Client: The target is guanylate kinase from a Poribacteria bacterium, possibly just one domain of it, and the binder is an antibody Fv.

Target sequence: MLLVVSGPSGAGKTEAVRELCARRTIRRSVSATTRRPRAGEQDGVDYHFLESDEFMRRVDAGEFAEWANYRSHCYGTLRSTVDRAGEQGGDIVLEIDVQGGAQVRARYPEALLVFILPPDMPTLRRRLEFRDTETADVRERRLQAAASEIQRGSMYDYAIVNHEGKLSDTVDMIEAVIEADRRRLSTRRAISLSGHHAGYIPSDTQEHTG

Starting heavy (VH) and light (VL) chains: VH: EVQLEQSGAELMKPGASVKISCKATGYKLKYYFIEWIKQRPGHSLEWIGEIFQAKDKEYYNEKVKGKVTFTADASSNTAYMQLSSLTSEDSAVYYCARGDQTPDYWGQGTTLTVSS VL: DIELTQSPATLSVTPGDSVSLSCRASQSVDEELHWYQQKSHESPRLLIKYAHTLESGIPSRFSGSGSGTDFTLSINSVETEDFGVYFCQQTGDDTDTFGGGTKLDIK

Predicted starting complex, target first:
């Protein structure tokens, strides 16, 4: 199963994904980036750190499941990372923005897209204010960007509110959504009924697909 | 070798528009951001913005919003910056640079003079 | 916008001296601070990226230090070719900004 978790900065998505991975056997994707490693970051652990021309060569070669840019940096999820997890019968979670979520939707229609919301905008503002190293002007621009991202998250399959002090409940909801989605029969796993009676195709095998 | 060659000096009247070119050689322009930077005489460097052609993404300093438009042409490996409604405040040297997290290779600069 | 304050504005030295140039950010930029040299009638040249990393082809007498809000460019044994203006730049925010510059003059 491919899980996508998105949400505005300050919504608690990183904490929710970390807790989810601690409860379950779900691989957390290691993203590729053209950003340089910060102190304490390790290649292959925190990110796959790529040079810009290598990153773009891989974009041209179709090697990314999703990619996006932020200013002079690029970020992406390699298809090999997603495909390897699926081949091993495992689950993988991508913590990415809504631009990446849209690409995964198009590329992997079976992906489960979950959006983490703050309880309200005042709570989001308070969580952003804990970053005292930023000016009020920068903080306000981040709040406006978060509001815009929330609006764009409407294309996701589910939205889950991360209430203050309720991270465990939020992760419980993510797990419930995962279990519900595995039982979903329509639209993503439509079975071709080409004259072969139940010819006994298990519900999740290649019907009309190779 | 990476090189950025800019178009020549421009002398313009207030209210006009001008388009400055920046031709890249030694690398594929679409693989990197192109940064644009302004320097007025006796002033520091000012970041104008950047364009990333691979995503059709343009980022502008809020202070120049509506004044500046970035474009790029991958077939000629050339980026462009257009300034509109010129005033004397637009008189400066304008640089393009290759953005690899930060401007690493710079063009020679294009001097723009706006006078009546 | 993140304001970068460079000091001193001008520094007069004799070739062979060692110098330190300061850049202070109005908020933390982690290590996303870069240093440029601009000689008279030339375009800027990248010297140091990410506070510490010497750009290829830059002499080893240049070095950078700092993190967060306080950064230093050091030149060990200044040479005559080093005179010019030095700028710091931050990329830790949506809008890049440059410092006002430090002019390194011959004494």

What is the site like?

Consultant: It centres on the target's W67 to C74 stretch, two strands joined by a loop bearing R71 and S72. Nearby are a helix presenting S52, D53, M56, R57 and D60, and a loop holding T34 to R38. I number each antibody chain sequentially and label its residues heavy or light; unlabelled residues at the site are the target's. All structures and binding outcomes here are predictions, with no measured affinities behind them.

Client: The first round combines heavy Y31L and light D96T. What happens?

Consultant: Heavy Y31 lies against D53, M56 and D60 and hydrogen-bonds to D60, while light D96 forms a salt bridge with R71. The variant is predicted to bind far worse than the start, and has no reliable placement on the target. Leucine cannot supply that hydrogen bond and threonine lacks the charge, so either could contribute. The start remains the running best.

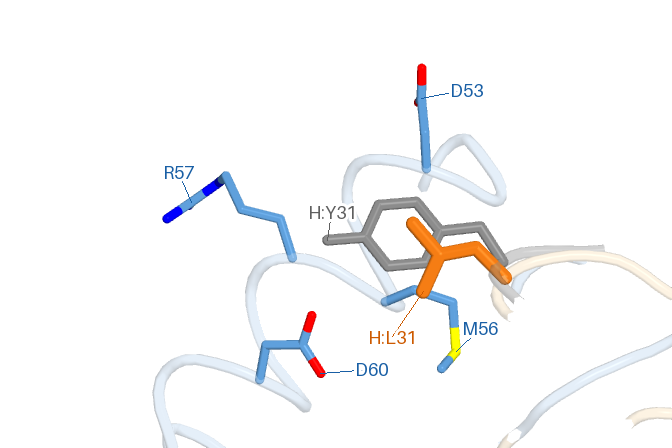
Heavy Y31L laid onto the earlier pose near D53, M56, R57 and D60, with the old side chain gray, the new one orange and target residues blue. Only one of the repeated predictions is pictured each time, with dashes for its possible hydrogen bonds; the text goes by what most predictions agree on, which may be fewer bonds.

Client: What about heavy K55R with heavy Q101I?

Consultant: Heavy K55 rests on W67 and N69 and hydrogen-bonds to the W67 backbone. Heavy Q101 bonds to the T34 backbone and touches H73. This pair scores far below the running best, with no dependable pose. Isoleucine has no polar group to offer T34, which may matter, but the bulkier arginine could also be responsible.

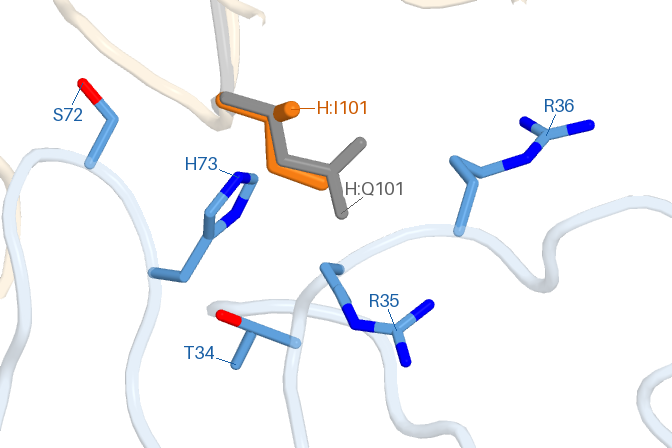
Heavy Q101I beside T34, R35, R36, S72 and H73.

Client: And light T91V alone?

Consultant: Light T91 has no consistent contact with the target. The substitution is expected to enhance affinity and joins the running best. Valine only grazes R71 and S72, while the backbone hydrogen bonding to R71 moves from light D93 and D94 to light G92. Replacing a hydroxyl with a methyl may settle the loop differently around that arginine.

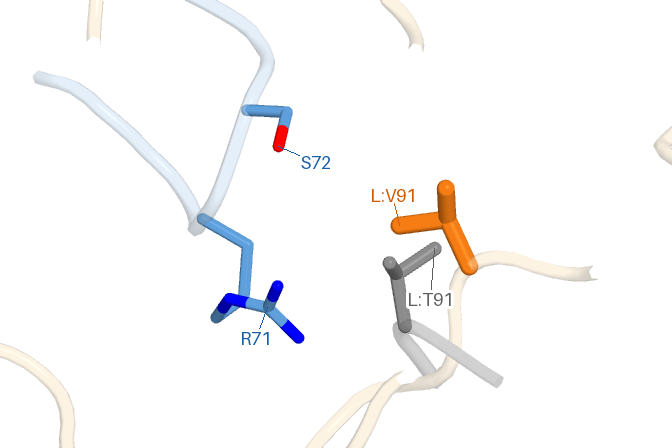
Light T91V beside R71 and S72.

Client: How does heavy F33W fare?

Consultant: Heavy F33 sits against N69, R71 and S72, in the middle of the site. Tryptophan is far inferior by the score, and the complex becomes uncertain. The larger ring probably lacks room against the target's loop.

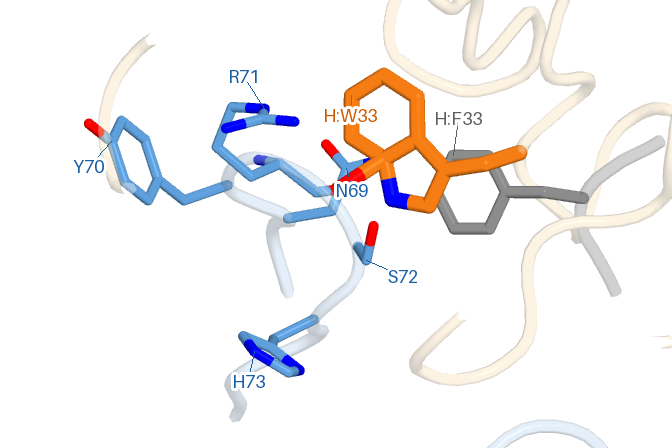
Heavy F33W with the target's N69 to H73 stretch.

Client: Next come heavy K28I and heavy A54L.

Consultant: Heavy K28 makes no lasting contact, and heavy A54 just brushes M56 and W67. Together the substitutions are expected to reduce affinity sharply, and no trustworthy pose emerges. Leucine might crowd M56 and W67, though its effect cannot be separated from losing the lysine.

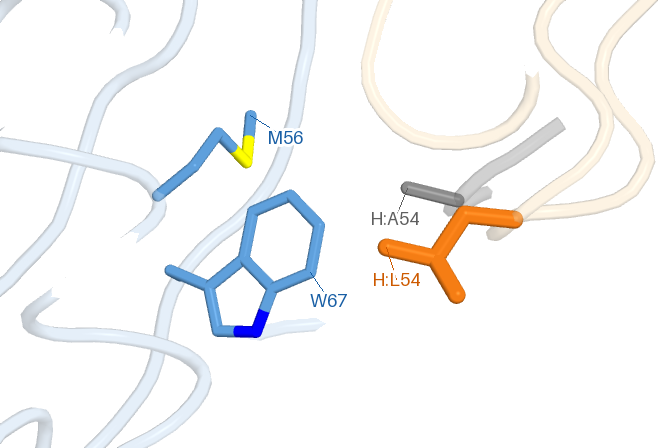
Heavy A54L beside M56 and W67.

Client: What does heavy Y31K do?

Consultant: In the running best, the tyrosine covers D53, M56, R57 and D60 and hydrogen-bonds to D60. Lysine is predicted to bind far worse, with no convincing placement. A positive charge might seem suited to those aspartates, but apparently it cannot replace the ring's fit along the helix.

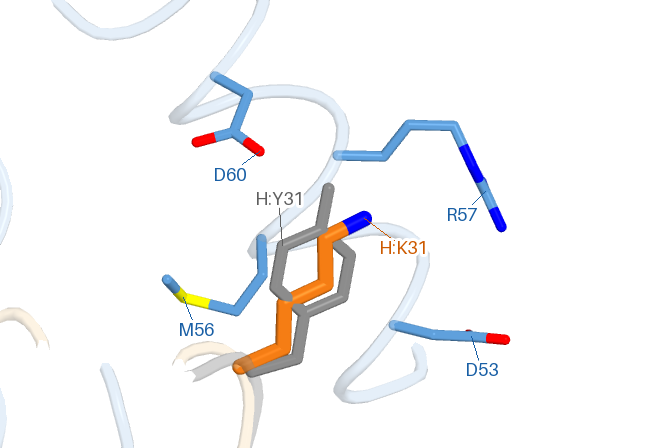
Heavy Y31K laid onto the earlier pose near D53, M56, R57 and D60.

Client: And heavy K55M with heavy K57N?

Consultant: Heavy K55 touches W67 and bonds to its backbone, whereas heavy K57 only skims N69 and Q99. The variant scores below the running best. Methionine lies along W67, A68 and N69, and asparagine hydrogen-bonds to N69, but heavy Y31 loses touch with D53 and R57. Giving up the bond to W67 is a plausible cost, though neither substitution is tested alone.

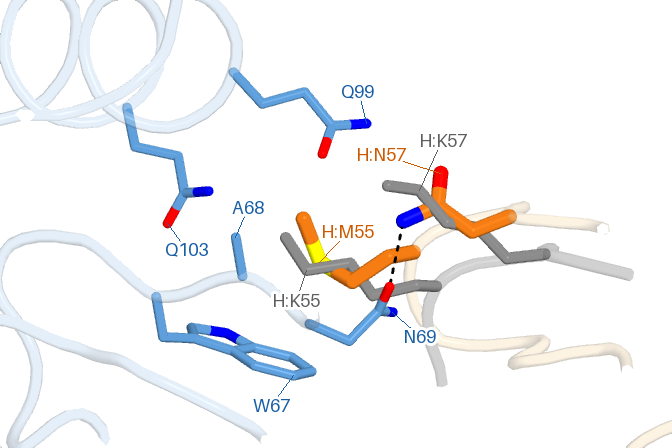
Heavy K55M and K57N with W67, A68, N69, Q99 and Q103.

Client: What about heavy Y31V?

Consultant: This replaces the tyrosine spanning D53 to D60, and it is inferior by the score. Valine still meets D53 and M56 but reaches neither R57 nor D60. Heavy F33 and heavy E50 gain contacts around R71 to H73, evidently too little to make up for the ring and its hydrogen bond.

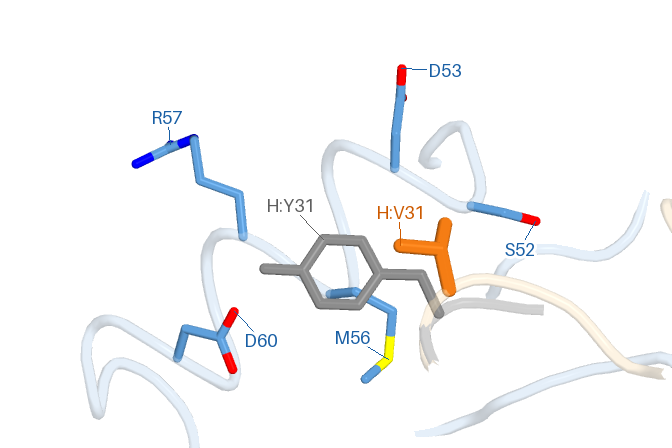
Heavy Y31V beside S52, D53, M56, R57 and D60.

Client: And heavy Y31L, this time by itself?

Consultant: The same helix contacts and D60 bond are at stake. Predicted binding is far worse, and the pose cannot be trusted. Leucine thus hurts even with light D96 intact, so the first round says little about light D96T. The contacts do not explain why leucine fares worse than valine.

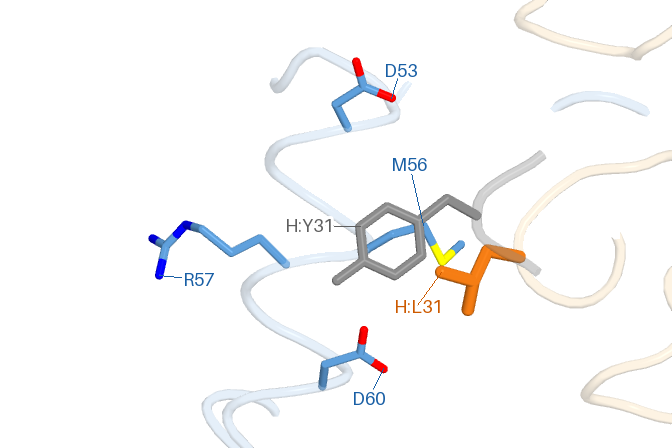
Heavy Y31L beside D53, M56, R57 and D60.

Client: The next round pairs heavy G99N with heavy Q101N.

Consultant: Heavy G99 has no regular contact, while heavy Q101 hydrogen-bonds to H73 and the T34 backbone. The pair scores above the running best and is carried forward. Heavy N101 bonds to the backbones of T34 and R36 and rests against R36 and H73, while heavy N99 lightly touches S72. Light D93 and D94 regain their backbone bonds to R71. The shorter amide may fit the T34 loop better, but the credit belongs to the pair.

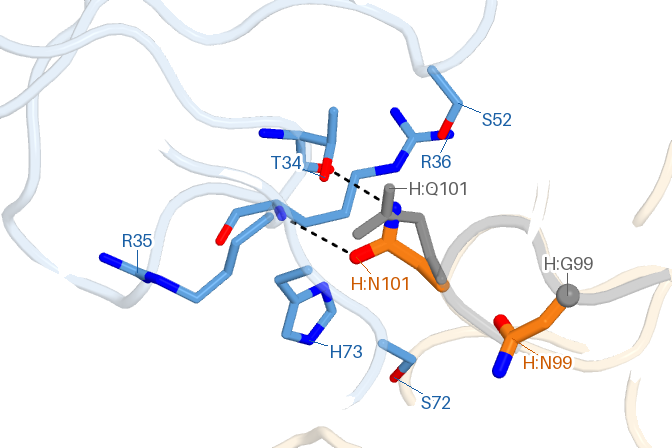
Heavy Q101N and G99N with T34, R35, R36, S52, S72 and H73.

Client: What about heavy K57S and light D93G?

Consultant: Heavy K57 is at the fringe of N69 and Q99, and light D93 bonds to R71 through its backbone. This variant is predicted to bind better and becomes the running best. Serine hydrogen-bonds to N69, which heavy Y59 releases. The glycine makes no stable contact, and light G92 also loses its bond to R71. Meanwhile heavy E35 bonds to S72, heavy E50 closes against R71, and heavy F33 shifts from R71 to H73. A small polar side chain may suit N69, or glycine may let the light loop relax.

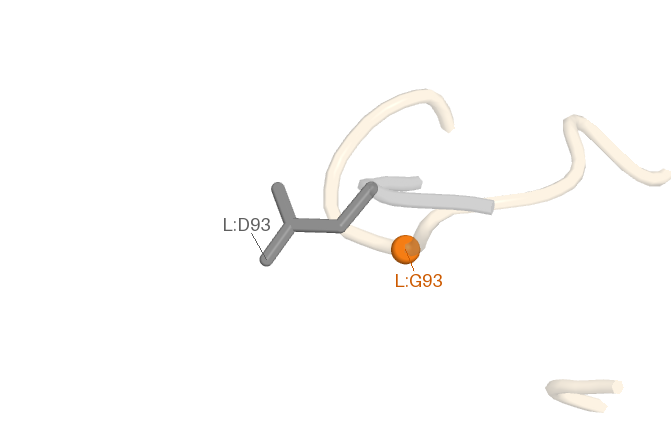
Light D93G with the old binder laid onto the new pose and no target residue close enough to draw.

Client: Then heavy E58T with light D96Y?

Consultant: Heavy E58 does not engage the target, and light D96 holds the salt bridge to R71. The variant scores about level with the running best and is not kept. Threonine stays uninvolved, while tyrosine lies against R71 and hydrogen-bonds to it and to S72. Those contacts plausibly offset the lost salt bridge.

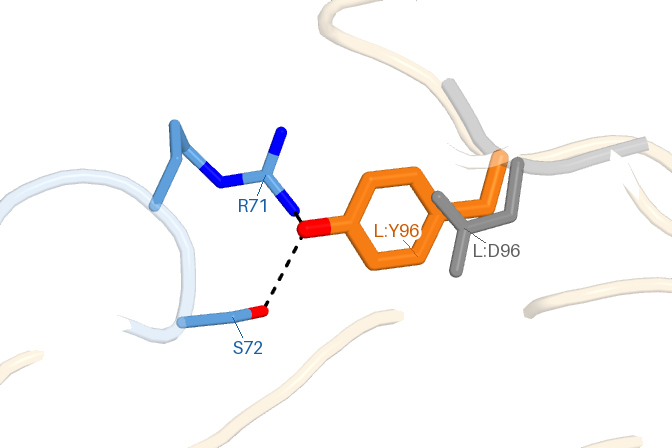
Light D96Y beside R71 and S72.

Client: How about heavy Y31H and heavy F52V?

Consultant: Heavy Y31 contacts D53, M56 and R57 and bonds to D60. Heavy F52 nestles among M56, W67, N69 and C74. Changing both is expected to reduce affinity greatly. Histidine keeps only M56, and valine scarcely reaches N69. Heavy Y32, Y59 and N99 gain hydrogen bonds, but light Q27 loses T133 and light D94 loses its salt bridge with R142. Shrinking both side chains probably leaves the surface around M56 poorly covered.

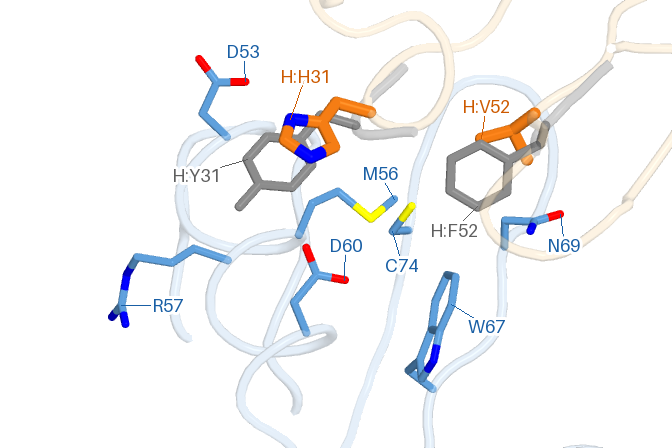
Heavy Y31H and F52V with D53, M56, R57, D60, W67, N69 and C74.

Client: And light H52S?

Consultant: Light H52 has no persistent contact with the target. Predicted binding is essentially unchanged, so the running best stays. Serine does not engage the target either, which likely explains the indifference.

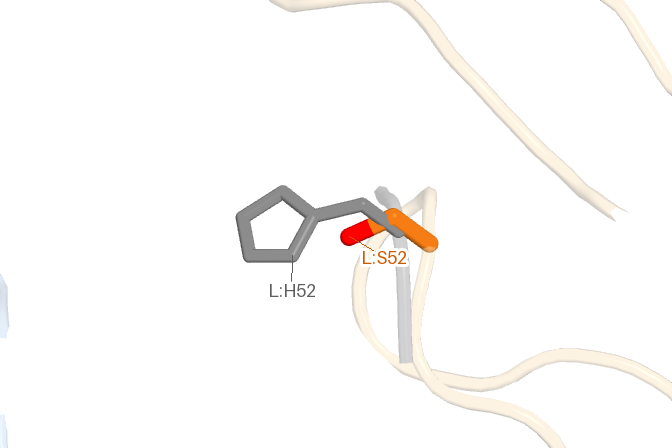
Light H52S, with no target residue close enough to draw.

Client: What happens with heavy Y31F and heavy Y32H?

Consultant: Heavy Y31 has its helix contacts and D60 bond, and heavy Y32 leans on S52. The pair is inferior by the score. Phenylalanine touches M56 and D60 without the hydrogen bond, and histidine bonds to D53. Among other shifts, heavy K30 loses its salt bridge with D60 and heavy N101 its bond to R36. Weaker polar pairing with D60 may be the cost, though the histidine could share responsibility.

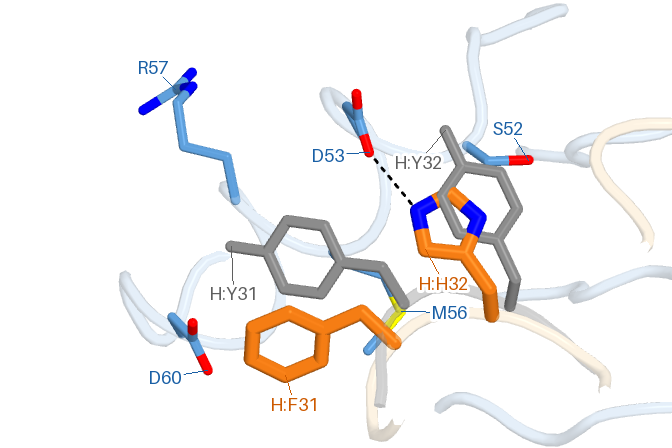
Heavy Y31F and Y32H with S52, D53, M56, R57 and D60.

Client: And heavy K30R with heavy Y31N?

Consultant: Both old residues hold D60, the lysine by a salt bridge and the tyrosine by a hydrogen bond alongside its helix contacts. The variant is about equal by the score and is not adopted. Arginine keeps the salt bridge, while asparagine touches M56 and bonds to D53, as heavy Y32 now does too. Heavy E35 and D100 lose hydrogen bonds, and heavy A54 meets M56 in place of heavy F52. The new bonds to D53 may compensate for the missing ring, at least with arginine alongside.

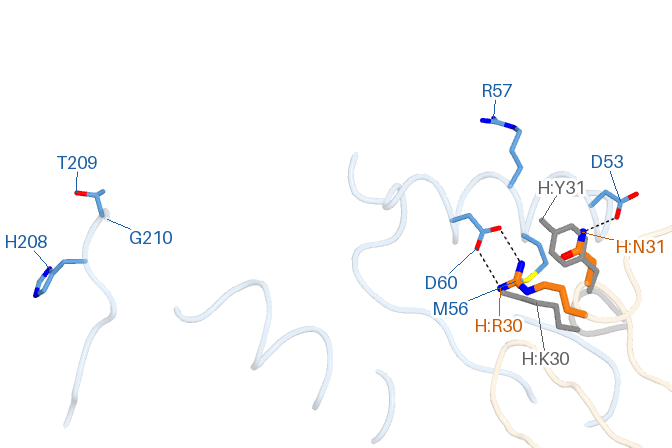
Heavy Y31N and K30R with the target's D53, M56, R57, D60 and H208 to G210.

Client: Which design is best overall?

Consultant: The one carrying light T91V and D93G with heavy K57S, G99N and Q101N. It is predicted to bind far better than the start, with a confidently modelled interface.

Final sequences: VH: EVQLEQSGAELMKPGASVKISCKATGYKLKYYFIEWIKQRPGHSLEWIGEIFQAKDSEYYNEKVKGKVTFTADASSNTAYMQLSSLTSEDSAVYYCARNDNTPDYWGQGTTLTVSS VL: DIELTQSPATLSVTPGDSVSLSCRASQSVDEELHWYQQKSHESPRLLIKYAHTLESGIPSRFSGSGSGTDFTLSINSVETEDFGVYFCQQVGGDTDTFGGGTKLDIK

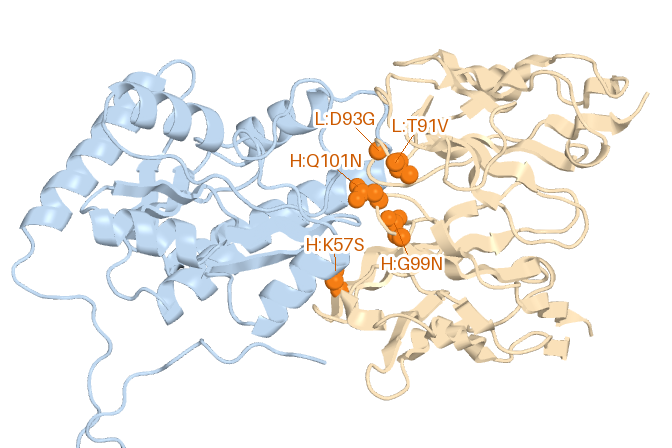
The final complex, with the target pale blue, the binder pale orange and side chains that differ from the start as orange spheres.

Client: So what does this target want from a binder?

Consultant: The predictions favor acidic and polar partners around R71 and S72: heavy E35, heavy E50 and light D96, where tyrosine also seems tolerated. Heavy W47 and Y59 flank R71, and phenylalanines at heavy 33 and 52 cover the surface from M56 to C74.

On the helix, they favor a positive residue at heavy 30 for D60, and tyrosine at heavy 31, combining broad contact with a hydrogen bond. Only asparagine, paired with heavy K30R, matches it. Lysine at heavy 55 serves the W67 backbone.

They also favor valine at light 91, serine at heavy 57 together with glycine at light 93, and asparagines at heavy 99 and 101 as a pair, the latter bonding to the T34 loop.

They argue against leucine, valine or lysine at heavy 31 and tryptophan at heavy 33. With less certainty, since these come from paired substitutions, they discourage shrinking heavy 52, enlarging heavy 54, and placing nonpolar side chains at heavy 55 or 101.